Minibinder design against the ribosomal processing protease Prp

The target is Prp, a ribosomal processing cysteine protease from Eubacteriales; the sequence used may be just one domain of it. The site is an almost entirely helical surface where small alanine and glycine residues lie among larger hydrophobic and polar side chains.

Target sequence: MTQITELYRDNELIGFRVGGHANYSIPGRDIVCAAISALTINTINSIGELSDAEMEIQEGLNGNIQYCVVSKPDIITHTLLKAALIGYKNIAEQYPENVSIVERR

Starting binder, a 79-residue miniprotein: SMSDEEKVEKILEFLKEAGDEEAIEAMKKVAEKGAEETQLKVMLNYAENSIKYAEQGNPLVAQVFAMNLAGLIKEMAEQ

A model of the two together, with the target as the first chain:
């Protein structure tokens, strides 16, 4: 099961951690991993291309990734992070056995 | 290069092709309120990625971007 953790600073969404398991034997996992990876990579690239935000990106084993904005959020980064959250929730709704979303403050 | 009106028109064309009538109505509301250029760029980016992944033979990934676009539009229409 892929776990997506919402990361907050001062009650403001600043990023996500994607990972939390190593077992990919569940049916449909490859499709879900592809969708999450595409959304994650597109979000990171969009923040870099469309904003001046400073990001911390930590990559781990098995495709685990944590990304967050460390500069002061602006409307561009807020929009992109909110859009990413909508996308992660849509994936989790369609594949509830494969993806869970956890809020972390 | 592309005006805000041209961006809105391209987003609407994508939504019409997808047949998402609820998102079309929401997009009309967003356009009436006046979306910021950056917000329109994000919407276009999602539409373009949906098309790109569909052309690359990844229809489920394409659907994720299309649904993400619709969700963002609907949320903005409610604000």
């Amino acid at each position: 099961m892929t776990q997506i953790t919402e990361l907050y600073r001062d009650n403001e969404l600043i990023g996500f951690r994607v990972g939390g398991h190593a077992n990919y034997s569940i049916p449909g996992r490859d499709i879900v991993c592809a969708a999450i990876s595409a959304l994650t990579i597109n979000t990171i690239n969009s923040i870099g291309e469309l904003s001046d935000a400073e990001m911390e990106i930590q990559e781990g084993l098995n495709g685990n990734i944590q990304y967050c904005v460390v500069s002061k959020p602006d409307i561009i980064t807020h929009t992109l992070l909110k859009a990413a959250l909508i996308g992660y929730k849509n994936i989790a709704e369609q594949y509830p056995e494969n993806v869970s979303i956890v809020e972390r403050r | 290069s592309m005006s805000d009106e041209e961006k809105v028109e391209k987003i609407l064309e994508f939504l019409k092709e997808a047949g998402d009538e609820e998102a079309i109505e929401a997009m009309k509301k967003v356009a009436e309120k006046g979306a910021e250029e950056t917000q329109l760029k994000v919407m276009l980016n999602y539409a373009e990625n949906s098309i790109k992944y569909a052309e690359q033979g990844n229809p489920l990934v394409a659907q994720v971007f299309a649904m993400n676009l619709a969700g963002l539009i609907k949320e903005m229409a409610e604000q």

The binder meets the site with its helices 3 and 4. All structures here are computed, and so is every verdict on whether a swap helps, hurts or leaves binding alone; nothing is measured. Each mutant is built on the incumbent, the best design so far, and compared with it.

1. Y53L and F65P together make the binder less likely to bind, by the model. In the starting design, binder Y53 on helix 3 rests on target A38, and binder F65 on helix 4 lies against target A38 and N42. The mutant has no reliable placement on the target. Two rings are gone and proline may distort the helix, but the swaps cannot be judged separately here. Both are dropped.

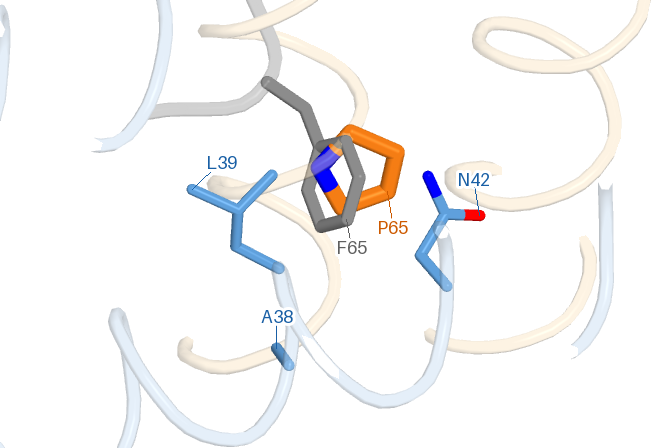
The F65P swap beside target A38, L39 and N42, with the old side chain gray, the new one orange and target residues blue. In every panel, a dashed line is a polar contact in that particular model; the text goes by what most predictions agree on, which may be fewer bonds.

2. V61I leaves the modelled chance of binding about the same. Binder V61 on helix 4 touches target A34, and the longer isoleucine also reaches A35. Elsewhere, binder M67 loses touch with target Q94. The site seems to accommodate the extra carbon without rewarding it, and the incumbent stays.

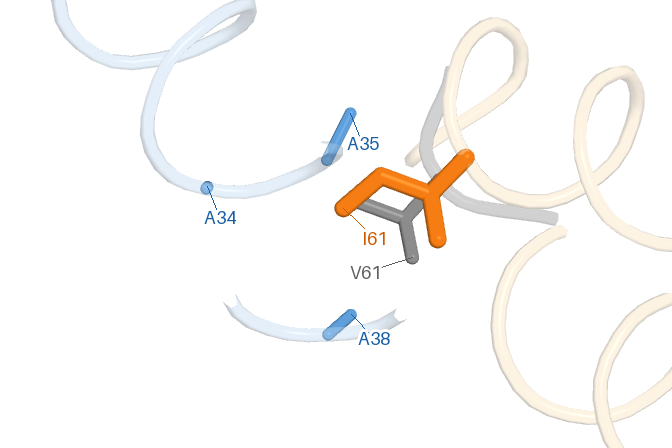
The V61I swap with target A34, A35 and A38.

3. With Q63E, the model finds binding about as likely as before. Glutamine and glutamate at this helix 4 position both only graze target Q94, so the new charge probably has little to act on. Binder L60 picks up target A35 and Y95, and binder V61 picks up A35, while binder M67 leaves target Q94. The swap is not kept.

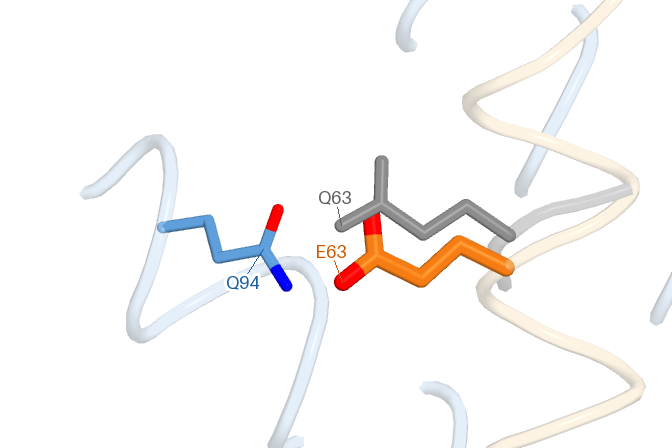
The Q63E swap next to target Q94.

4. Y46L is, by the model, roughly as likely to bind as the incumbent. Binder Y46 on helix 3 covers target A83. The leucine mutant cannot be placed with confidence, so the tie is weak evidence that a smaller hydrophobic side chain does the same job. Tyrosine stays.

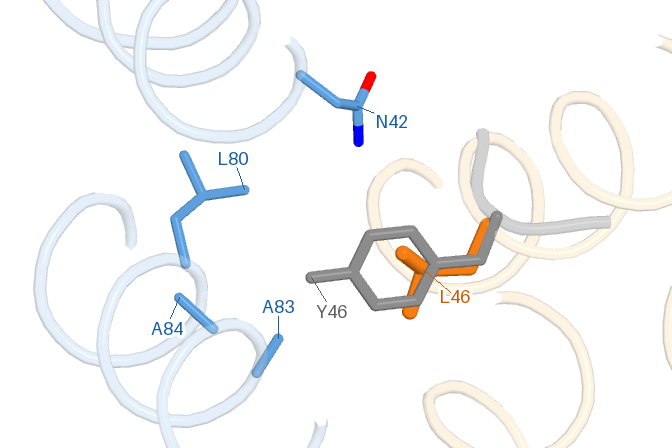
The Y46L swap among target N42, L80, A83 and A84.

5. Pairing F65H with E75R lowers the predicted likelihood of binding. Both sit on helix 4, where binder F65 lies on target A38 and N42 and binder E75 forms a salt bridge with target K82. The mutant's position on the target is uncertain. Histidine is smaller and more polar than phenylalanine, and arginine would bring a positive charge near a lysine, so either could be responsible. Neither is kept.

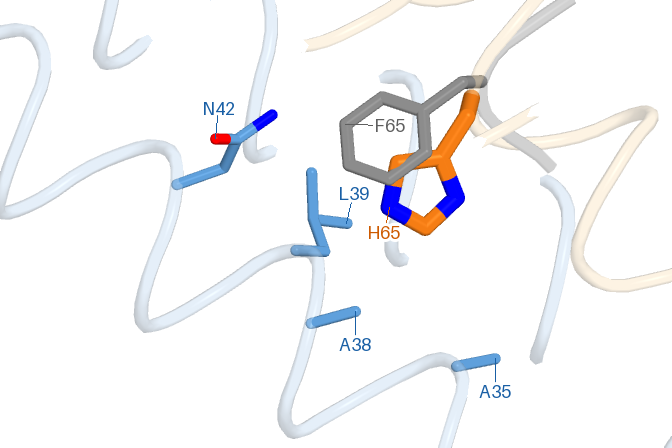
The F65H swap with target A35, A38, L39 and N42.

6. N68T makes the design far more likely to bind, by the model. Binder N68 on helix 4 hydrogen-bonds to the backbone of target A83 and lies against G87. Threonine gives up that bond and nestles against A83, I86 and G87. A compact side chain with a methyl group plausibly fits this shallow, nonpolar patch better than an amide, which is costly to strip of water. This mutant becomes the incumbent.

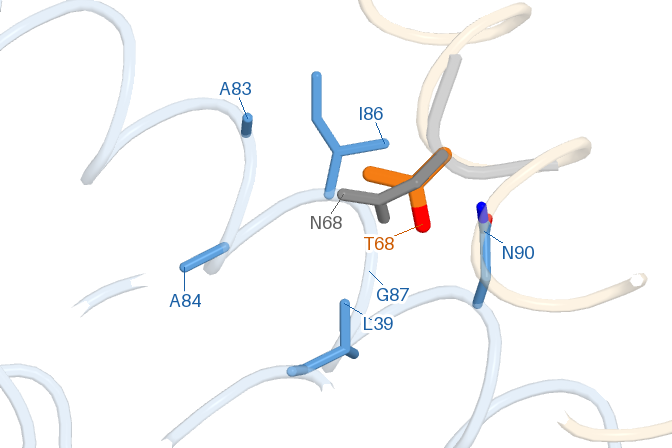
The N68T swap amid target L39, A83, A84, I86, G87 and N90.

7. Q39Y makes the design far less likely to bind, by the model. At this helix 3 position, glutamine and tyrosine both lean on target T79, so the contacts do not explain the drop. The bulky ring may be hard to accommodate, though that is a guess. Glutamine stays.

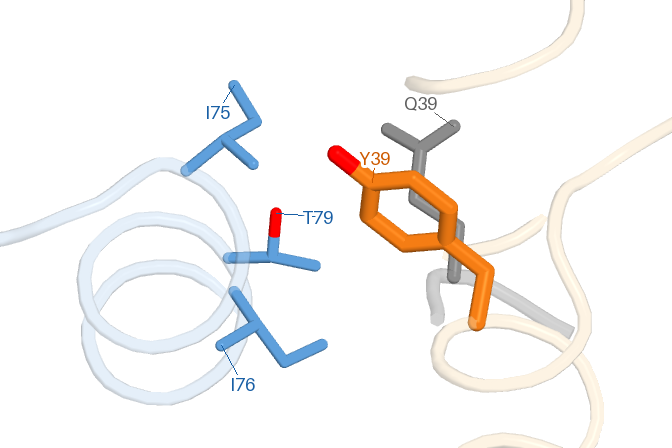
The Q39Y swap near target I75, I76 and T79.

8. M43L and V64T together raise the modelled likelihood of binding. Binder position 43 on helix 3 has no lasting contact with the target as either methionine or leucine. On helix 4, threonine meets target I91 just as the similarly shaped valine does, and binder L60 gains target Y95. The pair may subtly change how the helices sit, but neither swap can be credited alone. Both join N68T in the new incumbent.

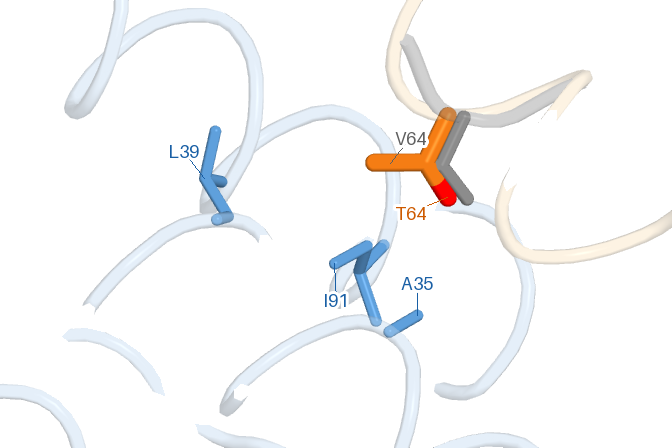
The V64T swap with target A35, L39 and I91.

9. L60M with E75S brings no real change in the predicted chance of binding. On helix 4, methionine keeps leucine's contacts with target I31 and Y95. Serine hydrogen-bonds to target K82, replacing glutamate's salt bridge to that lysine and giving up its contact with I86. Target A35 passes from binder V61 to binder T64. The salt bridge may be dispensable, unless the two swaps offset each other. The incumbent holds.

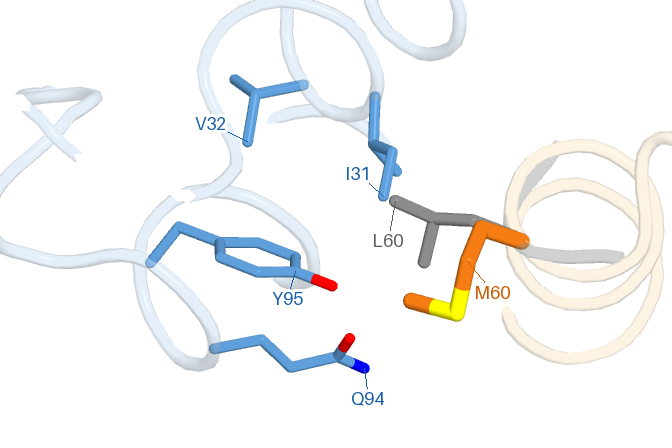
The L60M swap with target I31, V32, Q94 and Y95.

10. The model rates E75D about as likely to bind as the incumbent. The shorter aspartate still forms a salt bridge with target K82, but neither it nor binder T68 now touches target I86. Either acid seems adequate for pairing with the lysine, and glutamate is retained.

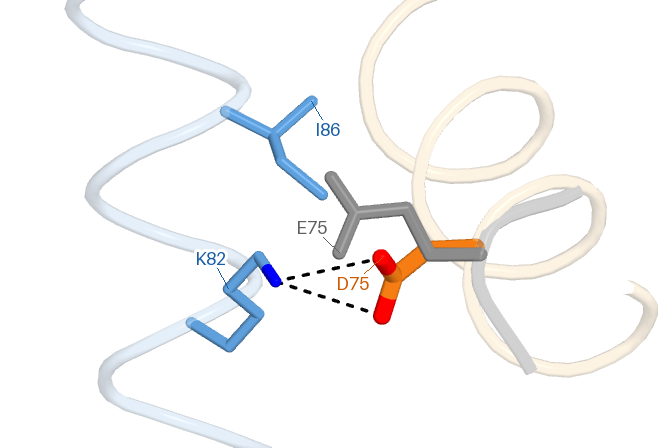
The E75D swap beside target K82 and I86.

11. F65Y is far less likely to bind, according to the model. Binder F65 presses on target A38 and N42; tyrosine stays against N42 and hydrogen-bonds to the backbone of A38. That bond evidently does not compensate, perhaps because the added hydroxyl crowds a spot closely matched to a plain phenyl ring. The swap is discarded.

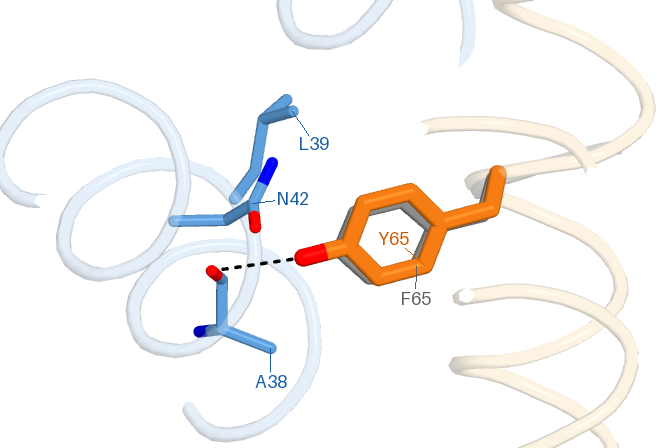
The F65Y swap against target A38, L39 and N42.

12. F65P, this time alone, sharply cuts the modelled likelihood of binding. The ring that covers target A38 and N42 is gone, and no dependable binding arrangement emerges. Proline also lacks the backbone NH that a helix needs for its hydrogen bonds, so it may damage helix 4 as well as the contact. Phenylalanine stays.

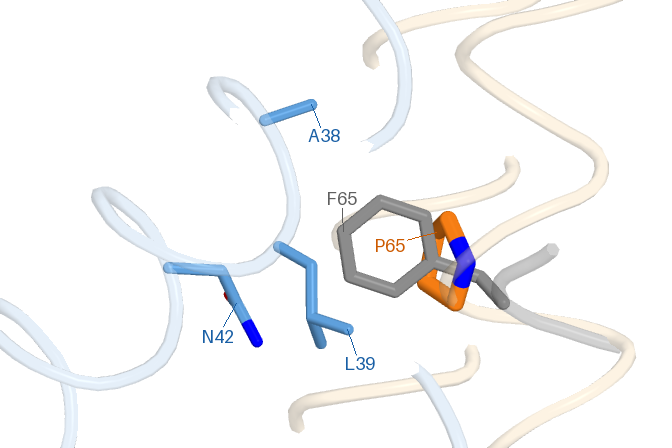
The F65P swap with target A38, L39 and N42.

13. With F65M, binding becomes far less likely by the model. Methionine still touches target A38 and N42, but its surroundings shift. Binder N45 moves its hydrogen bond from target N42 to S46, binder V61 replaces Y53 on target A38, and binder L60 loses target Y95. A flexible chain apparently cannot seat the binder as the rigid ring does. The incumbent is unchanged.

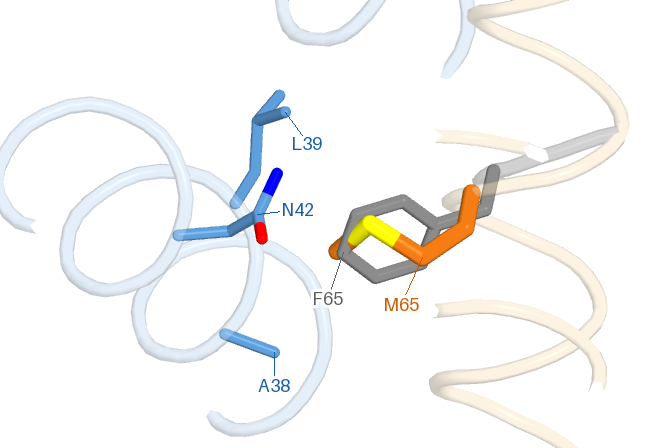
The F65M swap alongside target A38, L39 and N42.

14. L60F is more likely to bind, the model predicts. Binder L60 reaches target I31 and Y95, while phenylalanine keeps these and extends to A35, I91 and Q94. The broad ring probably fills this largely hydrophobic corner more completely. Elsewhere, binder K41 meets target L50 and binder Q63 hydrogen-bonds to target Q94, which binder M67 no longer touches. The swap is carried forward into the new incumbent.

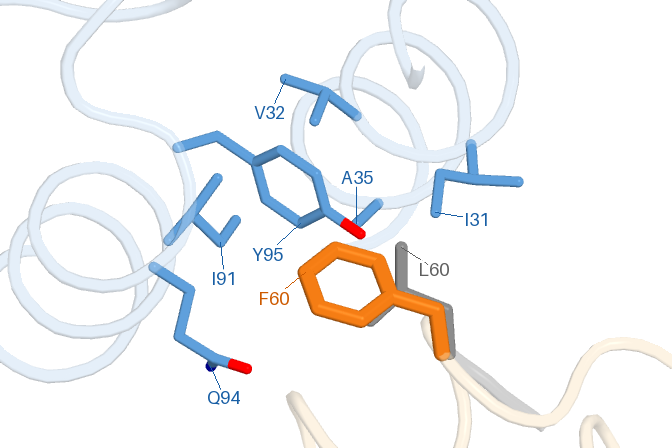
The L60F swap among target I31, V32, A35, I91, Q94 and Y95.

15. F65V leaves the binder far less likely to bind in the model. In the incumbent, binder F65 spans target A38, L39 and N42; valine appears too short and makes no steady contact. Binder N45 trades its hydrogen bond to target N42 for bonds to S46 and E49. Binder K41 and Y53 lose target L50 and A38 respectively, while binder T38 gains target I75. This suggests that the ring helps position helix 3 too. The swap is dropped.

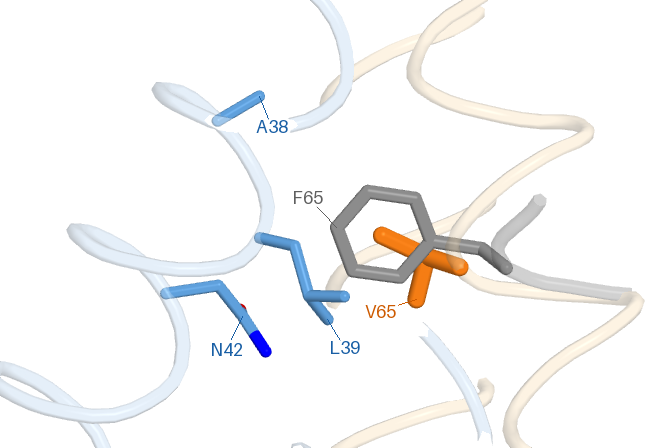
The F65V swap facing target A38, L39 and N42.

16. Y53F makes little difference to the predicted likelihood of binding. Either ring on helix 3 rests on target A38, which suggests the hydroxyl contributes little here. The incumbent keeps its tyrosine.

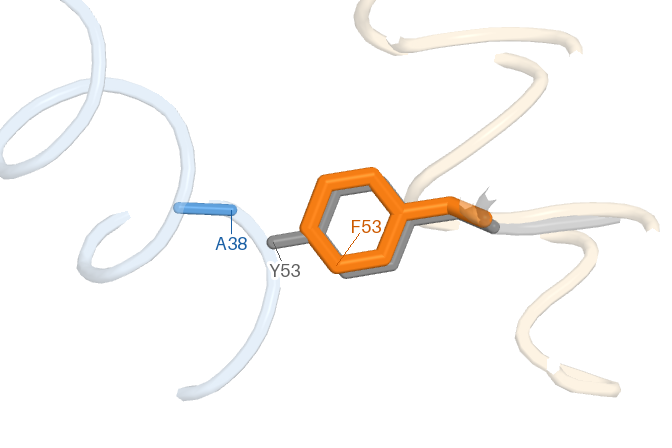
The Y53F swap next to target A38.

The best design carries M43L, L60F, V64T and N68T. By the model it is far more likely to bind than the starting design, and its interface is predicted with confidence.

Final sequence: SMSDEEKVEKILEFLKEAGDEEAIEAMKKVAEKGAEETQLKVLLNYAENSIKYAEQGNPFVAQTFAMTLAGLIKEMAEQ

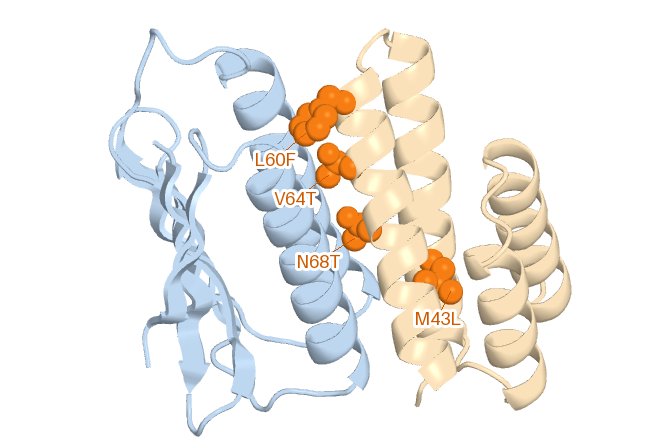
The whole final complex, with the target pale blue, the binder pale orange and the side chains that differ from the start as orange spheres.

For this target, the predictions favor close, mostly nonpolar packing along binder helix 4. Position 65 calls for phenylalanine over target A38, L39 and N42. Position 68 favors a compact threonine against target A83, I86 and G87, and position 60 a broad ring between target I31, A35, I91, Q94 and Y95. Threonine at 64, on target L39 and I91, is supported only together with leucine at 43.

Binder helix 3 supplies further contacts: T38 on target I76, V42 on target T79 and L80, Y46 on target A83, and hydrogen bonds from N45 and N49 to target N42. Of these only Y46 is varied, inconclusively. The predictions allow either aromatic tried at binder position 53, valine or isoleucine at 61, and either acid at 75 opposite target K82; glutamate at 63 is neutral in the starting design.

They weigh against tyrosine at binder position 39 and against tyrosine, methionine, valine or proline at 65, where histidine is also suspect. A backbone hydrogen bond is no guarantee of a gain: at both 65 and 68, the model prefers the side chain that packs without one.